Interface edits in a minibinder against a Streptomyces serine/threonine protein kinase

The target was a serine/threonine protein kinase from Streptomyces, possibly represented here by a single domain. The site was a surface of strands and neighboring loops that combined aromatic, nonpolar and charged side chains.

Target sequence: MLSSLGLSRSSRTPAGARPDTGPARPGPPEQPRTDSRCGPELSAPQGLEAQTCVLVSEGRTWGRSYYRNTSGRALDAVLTVMGPAGRTVQIRCAVAAGDEPGLCETPRGESAGAPDAYSAVAEFAVPDDEGRLLLRSGSNSPAPAGG

Starting binder, 89 residues: QKRFHGSELFQKQHSGDLKSLKKFLKVLDEIEKMLDGGFDEEEVKKMLREKLGVEDEEEIEKMLENFKDKPFVKFIKNMLKRKIKKLKQ

This is the structural model for those sequences.
């Protein structure tokens, strides 16, 4: 008389039928993630393109500027990272005249704040006594209105 | 400071062939998606060989290293887009 009420029990969970829980969630990635905060891509009419970023990985923060110099002449680059409490790190990079992309980056420093408390600026100049600036590329700069 | 490897492929981009540039951009689009969801090295090697014609295994390994850097991939994609736009004019 009660067999039809067997619905109330153990048959509620079909044996082993857990839909799509098959693969266990994988653990964290094998390699640490690197987060980036990048400013706009900028171009100089002399033949230079650049984009400058603040990078964060494993509690360390640093700056990096990606570039491509098609001007036909070598350039000097200065990359400056400004962090909390007025901390500043600066590096000079020689930018070859080749057309291959390259990068300039500072050493990694222990993070002293959130990534948005840092900024990075790369300045690309002609290597002469006057140091004519061709391009300034910042991680926090607004995008130019018309490029 | 570093330079990104794979200079033979970037030198080929100087020839300005629109078809080749579009193919390269399409490959970079796929690589960028992989960087968001999980980088599959064997699939990237396959694309380099089959779609971009890179046969030197040492160059393929260097390009794999370059393409794991997402900001680099984005920077190159945007460069290609600008060059494609100029060639269409």
């Amino acid at each position: 008389m009660l067999s039809s009420l067997g619905l109330s029990r153990s048959s509620r969970t079909p044996a082993g039928a857990r839909p799509d829980t098959g693969p266990a969630r994988p653990g964290p990635p094998e390699q640490p993630r690197t987060d980036s905060r990048c400013g706009p891509e900028l171009s100089a009419p002399q033949g230079l393109e650049a984009q400058t970023c603040v990078l964060v990985s494993e509690g360390r923060t640093w700056g990096r500027s990606y570039y491509r110099n098609t001007s036909g002449r070598a350039l000097d680059a200065v990359l400056t990272v400004m962090g909390p409490a007025g901390r500043t790190v600066q590096i000079r990079c020689a930018v070859a005249a080749g057309d291959e992309p390259g990068l300039c980056e500072t050493p990694r420093g222990e993070s002293a704040g959130a990534p948005d408390a840092y900024s990075a600026v790369a300045e690309f100049a002609v290597p002469d006594d006057e140091g004519r600036l061709l391009l300034r590329s910042g991680s926090n700069s607004p995008a130019p209105a018309g490029g | 400071q570093k330079r990104f490897h794979g200079s033979e492929l970037f030198q080929k981009q100087h020839s300005g062939d629109l078809k080749s540039l579009k193919k390269f951009l399409k490959v970079l689009d796929e690589i960028e998606k992989m960087l968001d969801g999980g980088f599959d090295e064997e699939e990237v090697k396959k694309m380099l060989r089959e779609k971009l014609g890179v046969e030197d295994e040492e160059e393929i390994e260097k390009m794999l290293e370059n393409f794991k850097d997402k900001p680099f991939v984005k920077f190159i994609k945007n460069m290609l887009k600008r060059k494609i736009k100029k060639l269409k004019q």

All structures and outcomes were computed, with each effect based on a prediction of the interface and none measured. Each step edited the baseline, meaning the best design up to that point, and was compared with it. Edited residues always belong to the binder.

1. Phe72→Ile replaced an aromatic residue in helix 5 that rested against the target's Tyr66 and Pro101. The edit gave what was likely a poorer binder than the baseline and was not kept. The variant could not be placed reliably on the target. A shorter, branched side chain may have been unable to span the two target rings as phenylalanine did.

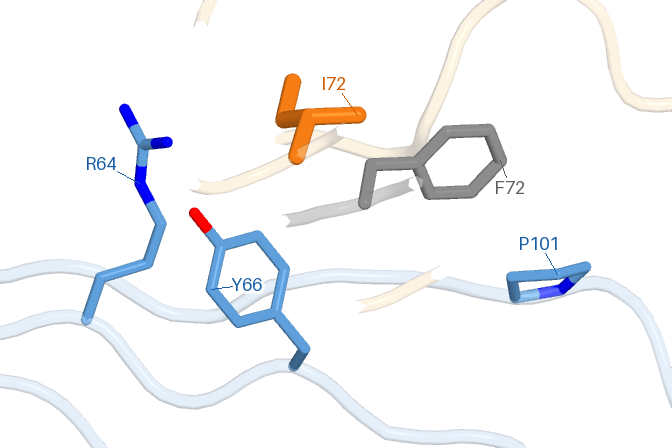
Phe72→Ile near target Arg64, Tyr66 and Pro101, with the old side chain in gray, the new one in orange and target residues in blue. Each close-up shows one of several predicted models, with close polar atoms joined by dashes; only those that persist from model to model count as bonds in the text.

2. Arg3→Lys altered a residue in the N-terminal loop that formed a salt bridge with target Glu100. Predicted affinity was preserved, and the baseline stayed as it was. Lys3 lacked the bridge and only grazed target Ala96, which suggested that this charge pair contributed little.

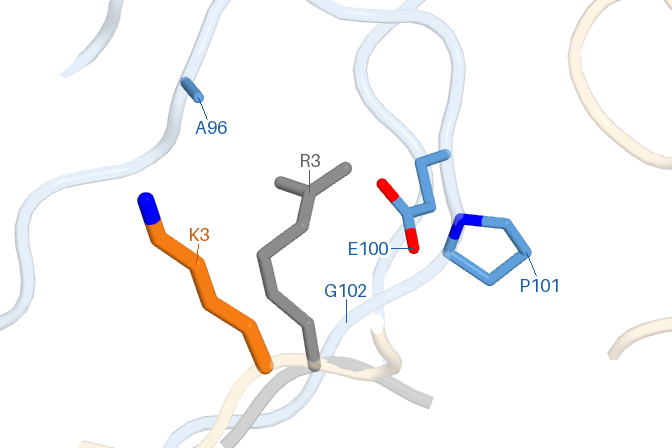
Arg3→Lys with target Ala96, Glu100, Pro101 and Gly102.

3. Ser7→Thr + Lys74→His + Met79→His changed one position in helix 1 and two in helix 5. Ser7 and Lys74 had marginal contact with target Glu100 and Glu41, respectively, while Met79 lay against target Glu49, Arg68 and Pro101. The modelled interaction lost strength against the baseline, and the edits were dropped. No dependable binding geometry emerged. Exchanging the flexible methionine for a polar ring was a plausible cause, although it was not tested alone.

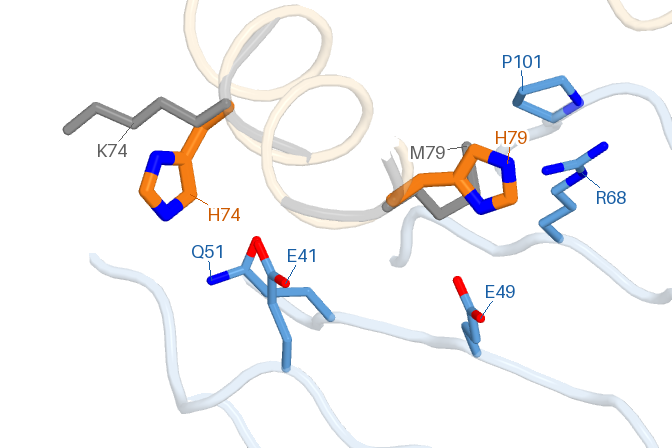
Met79→His and Lys74→His, with the variant laid onto the earlier design's pose beside target Glu41, Glu49, Arg68 and Pro101.

4. Gln11→Leu + Phe72→Tyr + Phe75→Tyr made a helix 1 residue nonpolar and added hydroxyls to two rings in helix 5. Gln11 had brushed target Glu100, Phe72 had met Tyr66 and Pro101, and Phe75 had covered the target's Glu49, Ala50, Gln51, Tyr66 and Tyr67. The result was likely a weaker binder than the baseline and was set aside. Its position on the target was uncertain. A hydroxyl might have been hard to accommodate in the close surroundings of Phe75, but the loss could not be assigned to one edit.

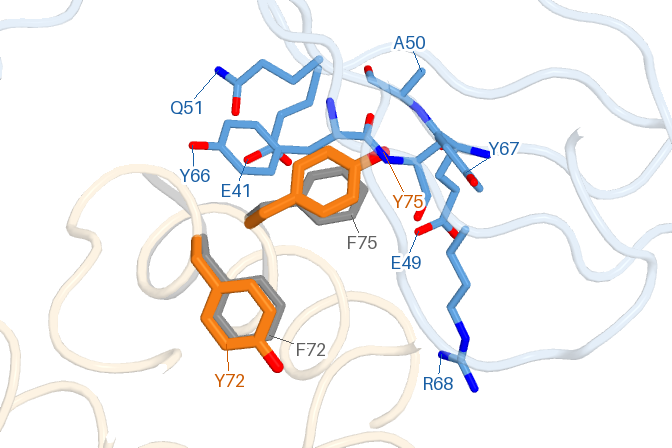
Phe75→Tyr and Phe72→Tyr, with the variant laid onto the earlier design's pose near target Glu49, Ala50, Gln51, Tyr66 and Tyr67.

5. Gln1→Phe + Pro71→Tyr + Met79→Tyr introduced three aromatic side chains. Gln1 had touched target Cys93, Pro71 in helix 5 had sat against target Tyr66, and Met79 had contacted target Glu49, Arg68 and Pro101. Predicted affinity slipped, so the baseline was retained. The prediction did not settle on a trustworthy complex. Added bulk along helix 5 may have kept it from seating on the strands, though the separate effects were unknown.

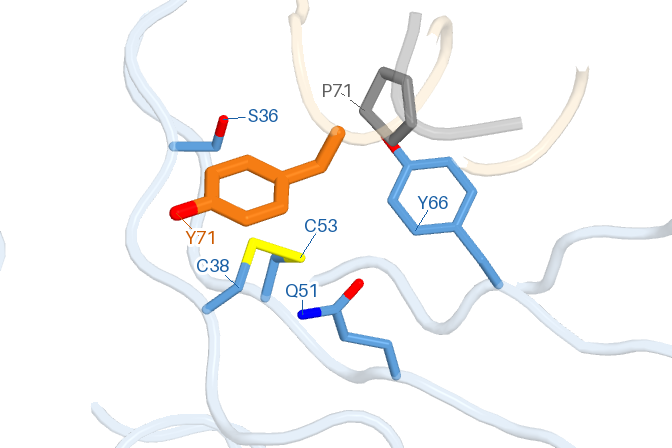
Pro71→Tyr with target Ser36, Cys38, Gln51, Cys53 and Tyr66.

6. Asp69→Leu acted on the loop just before helix 5. Asp69 had formed a salt bridge with target Arg64 and had both touched and hydrogen-bonded to target Tyr66. The computed interaction was weaker than the baseline's, and the edit was rejected. No reliable arrangement of the two chains was obtained. Leucine is similar in size but has neither a charge nor a side-chain hydrogen-bond acceptor, so the loss of these polar links was the probable cause.

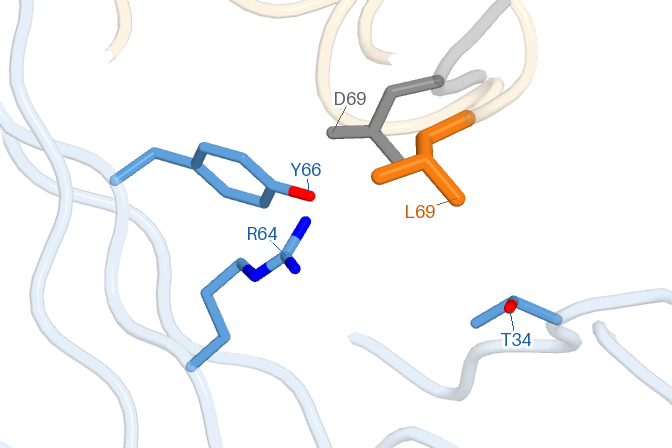
Asp69→Leu with target Thr34, Arg64 and Tyr66.

7. Pro71→Asn changed the residue near the start of helix 5 that leaned on target Tyr66. The variant was likely a far better binder than the baseline and took its place. Asn71 kept the contact with Tyr66 and added a hydrogen bond to target Ser36. Its compact amide apparently supplied a polar partner for the serine hydroxyl, which the proline ring could not do. Releasing proline's backbone constraint may also have helped.

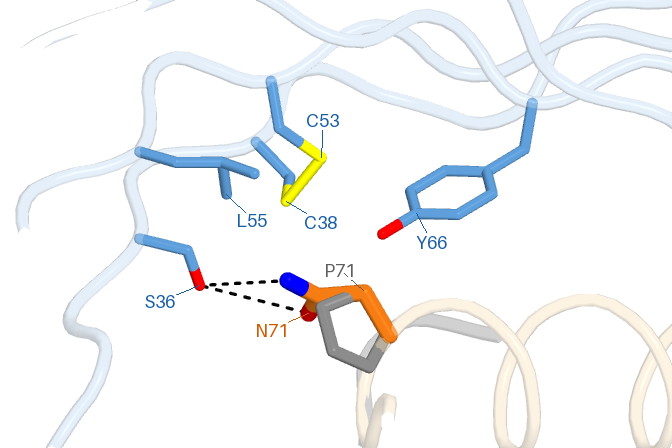
Pro71→Asn with target Ser36, Cys38, Cys53, Leu55 and Tyr66.

8. Ser7→Lys + Ser15→Lys + Lys83→Asp was made on the Asn71 baseline. Neither serine, both in helix 1, had a persistent target contact, while Lys83 in helix 5 sat close to the like-charged target Arg68. Predicted affinity climbed, and all three edits were carried forward. Asp83 formed a salt bridge with Arg68, Lys7 lay against target Glu100, and Lys15 made no lasting contact. Elsewhere, binder Arg3 regained its bridge to target Glu100, binder Phe10 met target Asp99, and binder Phe72 reached target Leu103. Turning repulsion into attraction at Arg68 was a reasonable explanation, but no variant isolated it.

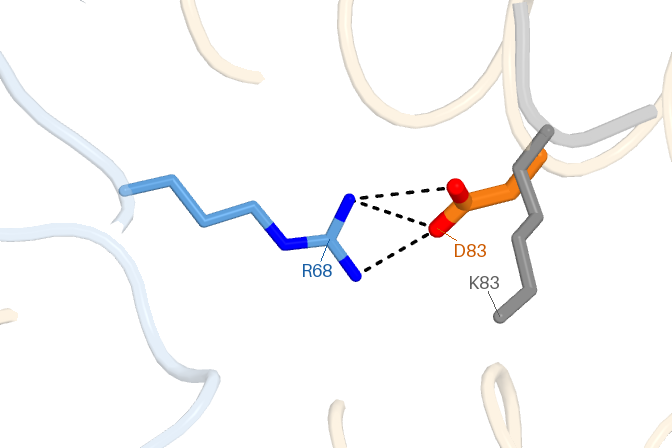
Lys83→Asp with target Arg68.

9. Lys7→Ser + Gln11→Lys + Glu58→Lys restored the original residue at position 7 and added lysines in helices 1 and 4. Lys7 had contacted target Glu100, whereas Gln11 and Glu58 had no consistent partner. The modelled interaction kept the strength of the baseline, which remained unchanged. Ser7 and Lys11 each only skimmed Glu100, and Lys58 stayed out of the interface. Lys7 therefore seemed dispensable, unless the new lysines compensated for it.

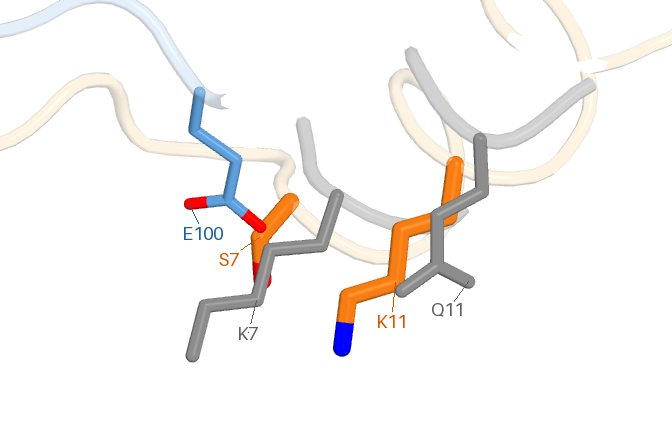
Lys7→Ser and Gln11→Lys with target Glu100.

10. Phe72→Ile was repeated on the current baseline, where the ring contacted target Tyr66, Pro101, Gly102 and Leu103. It again gave what was likely a poorer binder and was not adopted. Ile72 retained Tyr66 and Leu103 but lost Pro101 and Gly102. Binder Asp69 also lost its close packing with target Tyr66, while binder Gln1 picked up target Ala94. As in step 1, nonpolar character alone seemed insufficient, and a broad ring was probably needed to link the target's strand and loop.

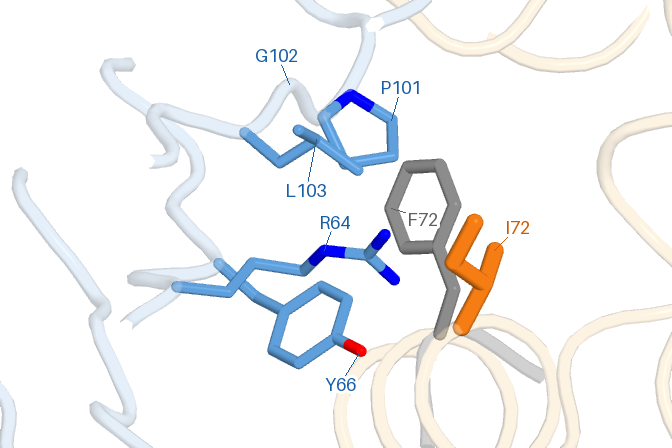
Phe72→Ile with target Tyr66, Pro101, Gly102 and Leu103.

11. Met79→Trp enlarged a helix 5 residue that lay against target Arg68 and Pro101. Predicted affinity fell sharply, and methionine was retained. Trp79 touched the same residues, but binder Phe72 lost its contact with target Leu103. These small differences did not fully explain so large a drop. The rigid indole may have shifted the helix, an interpretation consistent with the losses in steps 3 and 5, where combined edits also put rings at this position.

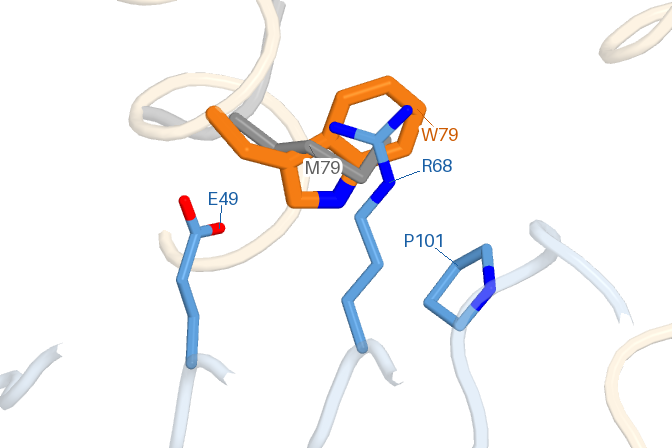
Met79→Trp with target Glu49, Arg68 and Pro101.

12. Ile76→Met exchanged a branched helix 5 residue, in contact with target Pro101, for an unbranched one. The computed interaction was about as strong as the baseline's, and the edit was not kept. Met76 still met Pro101, suggesting that either nonpolar shape could serve. The variant lost the backbone hydrogen bond from binder Lys2 to target Leu103, the bridge from binder Arg3 to target Glu100, and the contact of binder Phe72 with target Gly102, without evident cost.

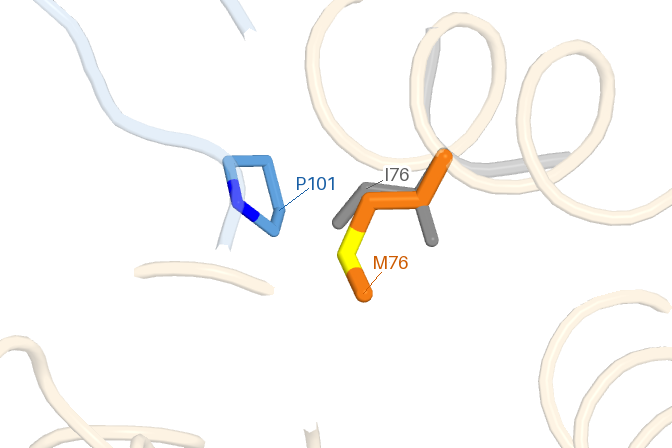
Ile76→Met with target Pro101.

13. Gln1→Leu + Gly38→His + Phe39→Asn changed three loop positions. Gln1 had rested on target Cys93, and Gly38 and Phe39 had made only glancing contact with target Gln31. The variant was likely on par with the baseline and did not replace it. Leu1 touched Cys93 only lightly, His38 had no regular partner, and Asn39 hydrogen-bonded to Gln31. The Lys2 backbone bond and the Arg3 salt bridge were again absent from the binder's contacts. These peripheral gains and losses may have canceled, or each may have been minor.

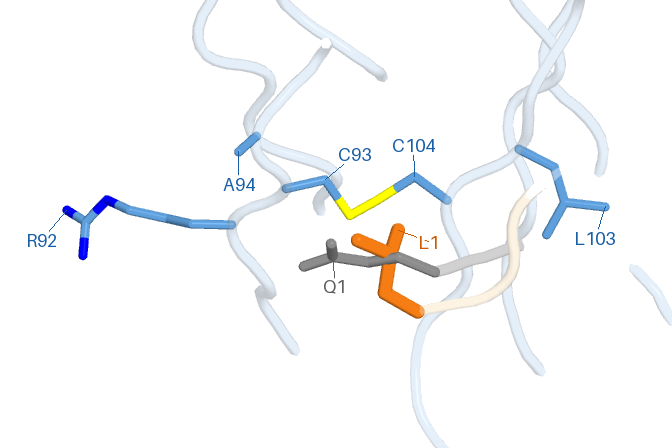
Gln1→Leu with target Arg92, Cys93, Ala94, Leu103 and Cys104.

14. Gln1→Glu placed a negative charge on the N-terminal side chain that had touched target Cys93. Predicted affinity held level, and the baseline stood. Glu1 had no stable contact, binder Lys2 lost both its backbone bond and its packing with target Leu103, and binder Arg3 lost its bridge to target Glu100. The tolerance of these losses suggested that the tip of the chain was not a major anchor.

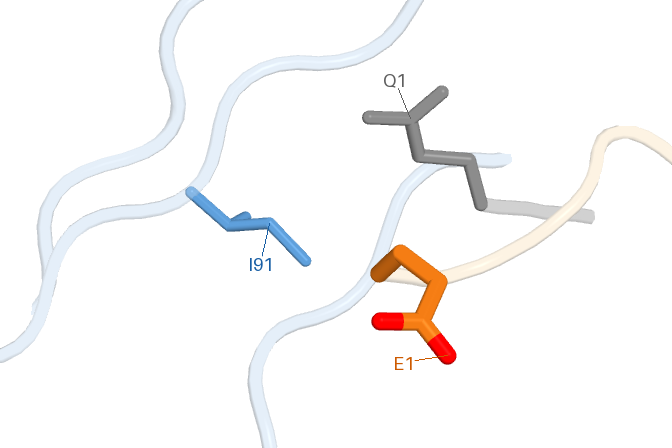
Gln1→Glu near target Ile91, with the old binder laid onto the new pose.

15. Lys7→Arg + Gln13→Phe + Phe39→Met altered two helix 1 residues and one loop residue. Lys7 had lain against target Glu100, Gln13 had lacked a steady partner, and Phe39 had grazed target Gln31. The modelled interaction matched the baseline in strength, and the edits were left out. Arg7 kept the Glu100 contact, while Phe13 and Met39 did not engage the target. The neutral result was understandable for a conservative exchange accompanied by edits outside the main contact area.

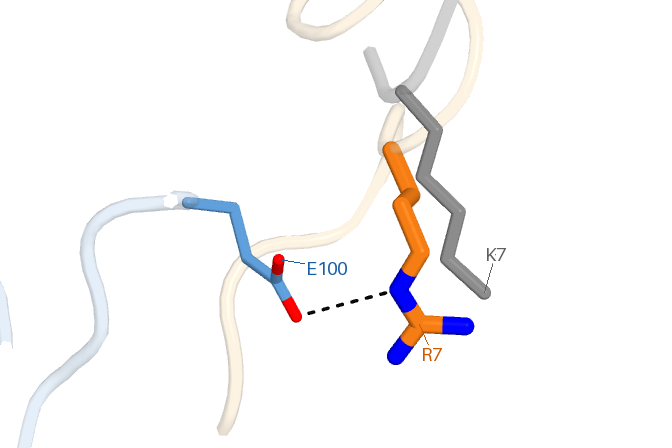
Lys7→Arg near target Glu100, with the old binder laid onto the new pose.

16. Gln1→Leu + Lys2→Thr + Lys7→Tyr removed two positive charges. Gln1 had contacted target Cys93 and Lys7 target Glu100. Lys2 had packed against target Leu103, hydrogen-bonded to its backbone and formed a salt bridge with target Glu105. The variant was likely comparable to the baseline as a binder and was not carried forward. Leu1 met target Cys93 and Cys104, Thr2 kept both interactions with Leu103 but lacked the bridge, and Tyr7 lay against target Pro101. Binder Phe10 lost contact with target Asp99. New nonpolar contacts may have offset the lost charges, or those charges may have mattered little.

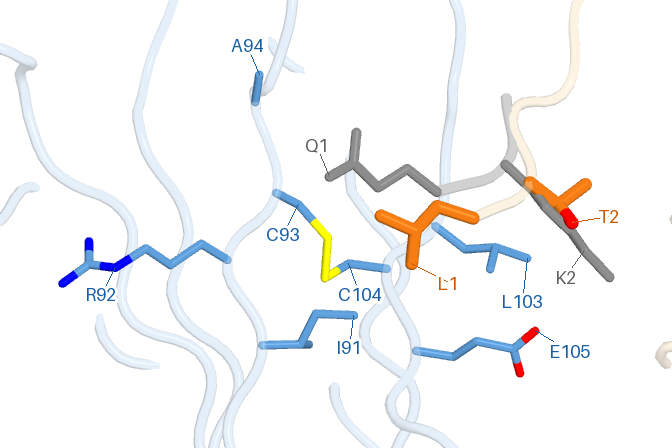
Gln1→Leu and Lys2→Thr with target Cys93, Leu103, Cys104 and Glu105.

17. Phe72→Tyr added a hydroxyl to the ring that contacted target Tyr66, Pro101, Gly102 and Leu103. Predicted affinity was maintained, and the baseline was kept. Tyr72 held Tyr66 and Pro101 but not Gly102 or Leu103. Binder Asp83 came near the like-charged target Glu49, and binder Lys2 and Arg3 lost their links to target Leu103 and Glu100, respectively. The contrast with isoleucine suggested that a ring spanning Tyr66 and Pro101 was the important feature. It also made Tyr72 a less likely cause of the loss in step 4, although that step used an earlier baseline.

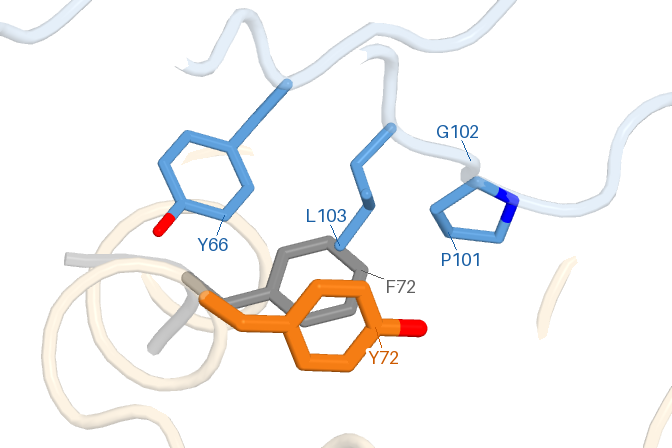
Phe72→Tyr with target Tyr66, Pro101, Gly102 and Leu103.

The best design overall came from step 8 and carried Ser7→Lys + Ser15→Lys + Pro71→Asn + Lys83→Asp. It was predicted to bind far better than the starting design, and its interface was modelled with confidence.

Final binder: QKRFHGKELFQKQHKGDLKSLKKFLKVLDEIEKMLDGGFDEEEVKKMLREKLGVEDEEEIEKMLENFKDKNFVKFIKNMLKRDIKKLKQ

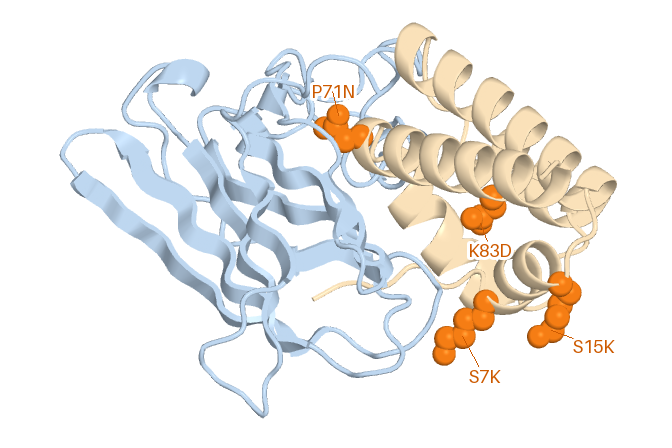
The whole final complex, with the target in pale blue, the binder in pale orange and the side chains that differ from the start as orange spheres.

The predictions favored an interface carried by helix 5 and the loop before it, built around target Tyr66 and Pro101. Binder position 72 called for an aromatic ring across both residues, position 76 accepted isoleucine or methionine against Pro101, and position 79 did best with a flexible methionine between Pro101 and Arg68. Binder Phe75 made broad contact with the strands but was never edited alone.

Around this center, the predictions favored matched polar groups: an acid at binder position 69 for target Arg64 and Tyr66, and a small amide at 71 for target Ser36. An acid at 83 facing target Arg68 was supported only as part of a combined edit. Binder Asn78 and Arg82 paired with target Glu41, and Arg82 also with Glu49, but neither was varied. Binder positions 1 to 3 and 7 tolerated several substitutions, as did the peripheral position 39. The predictions argued against leucine at 69, isoleucine at 72 and bulky rings, particularly tryptophan, at 79.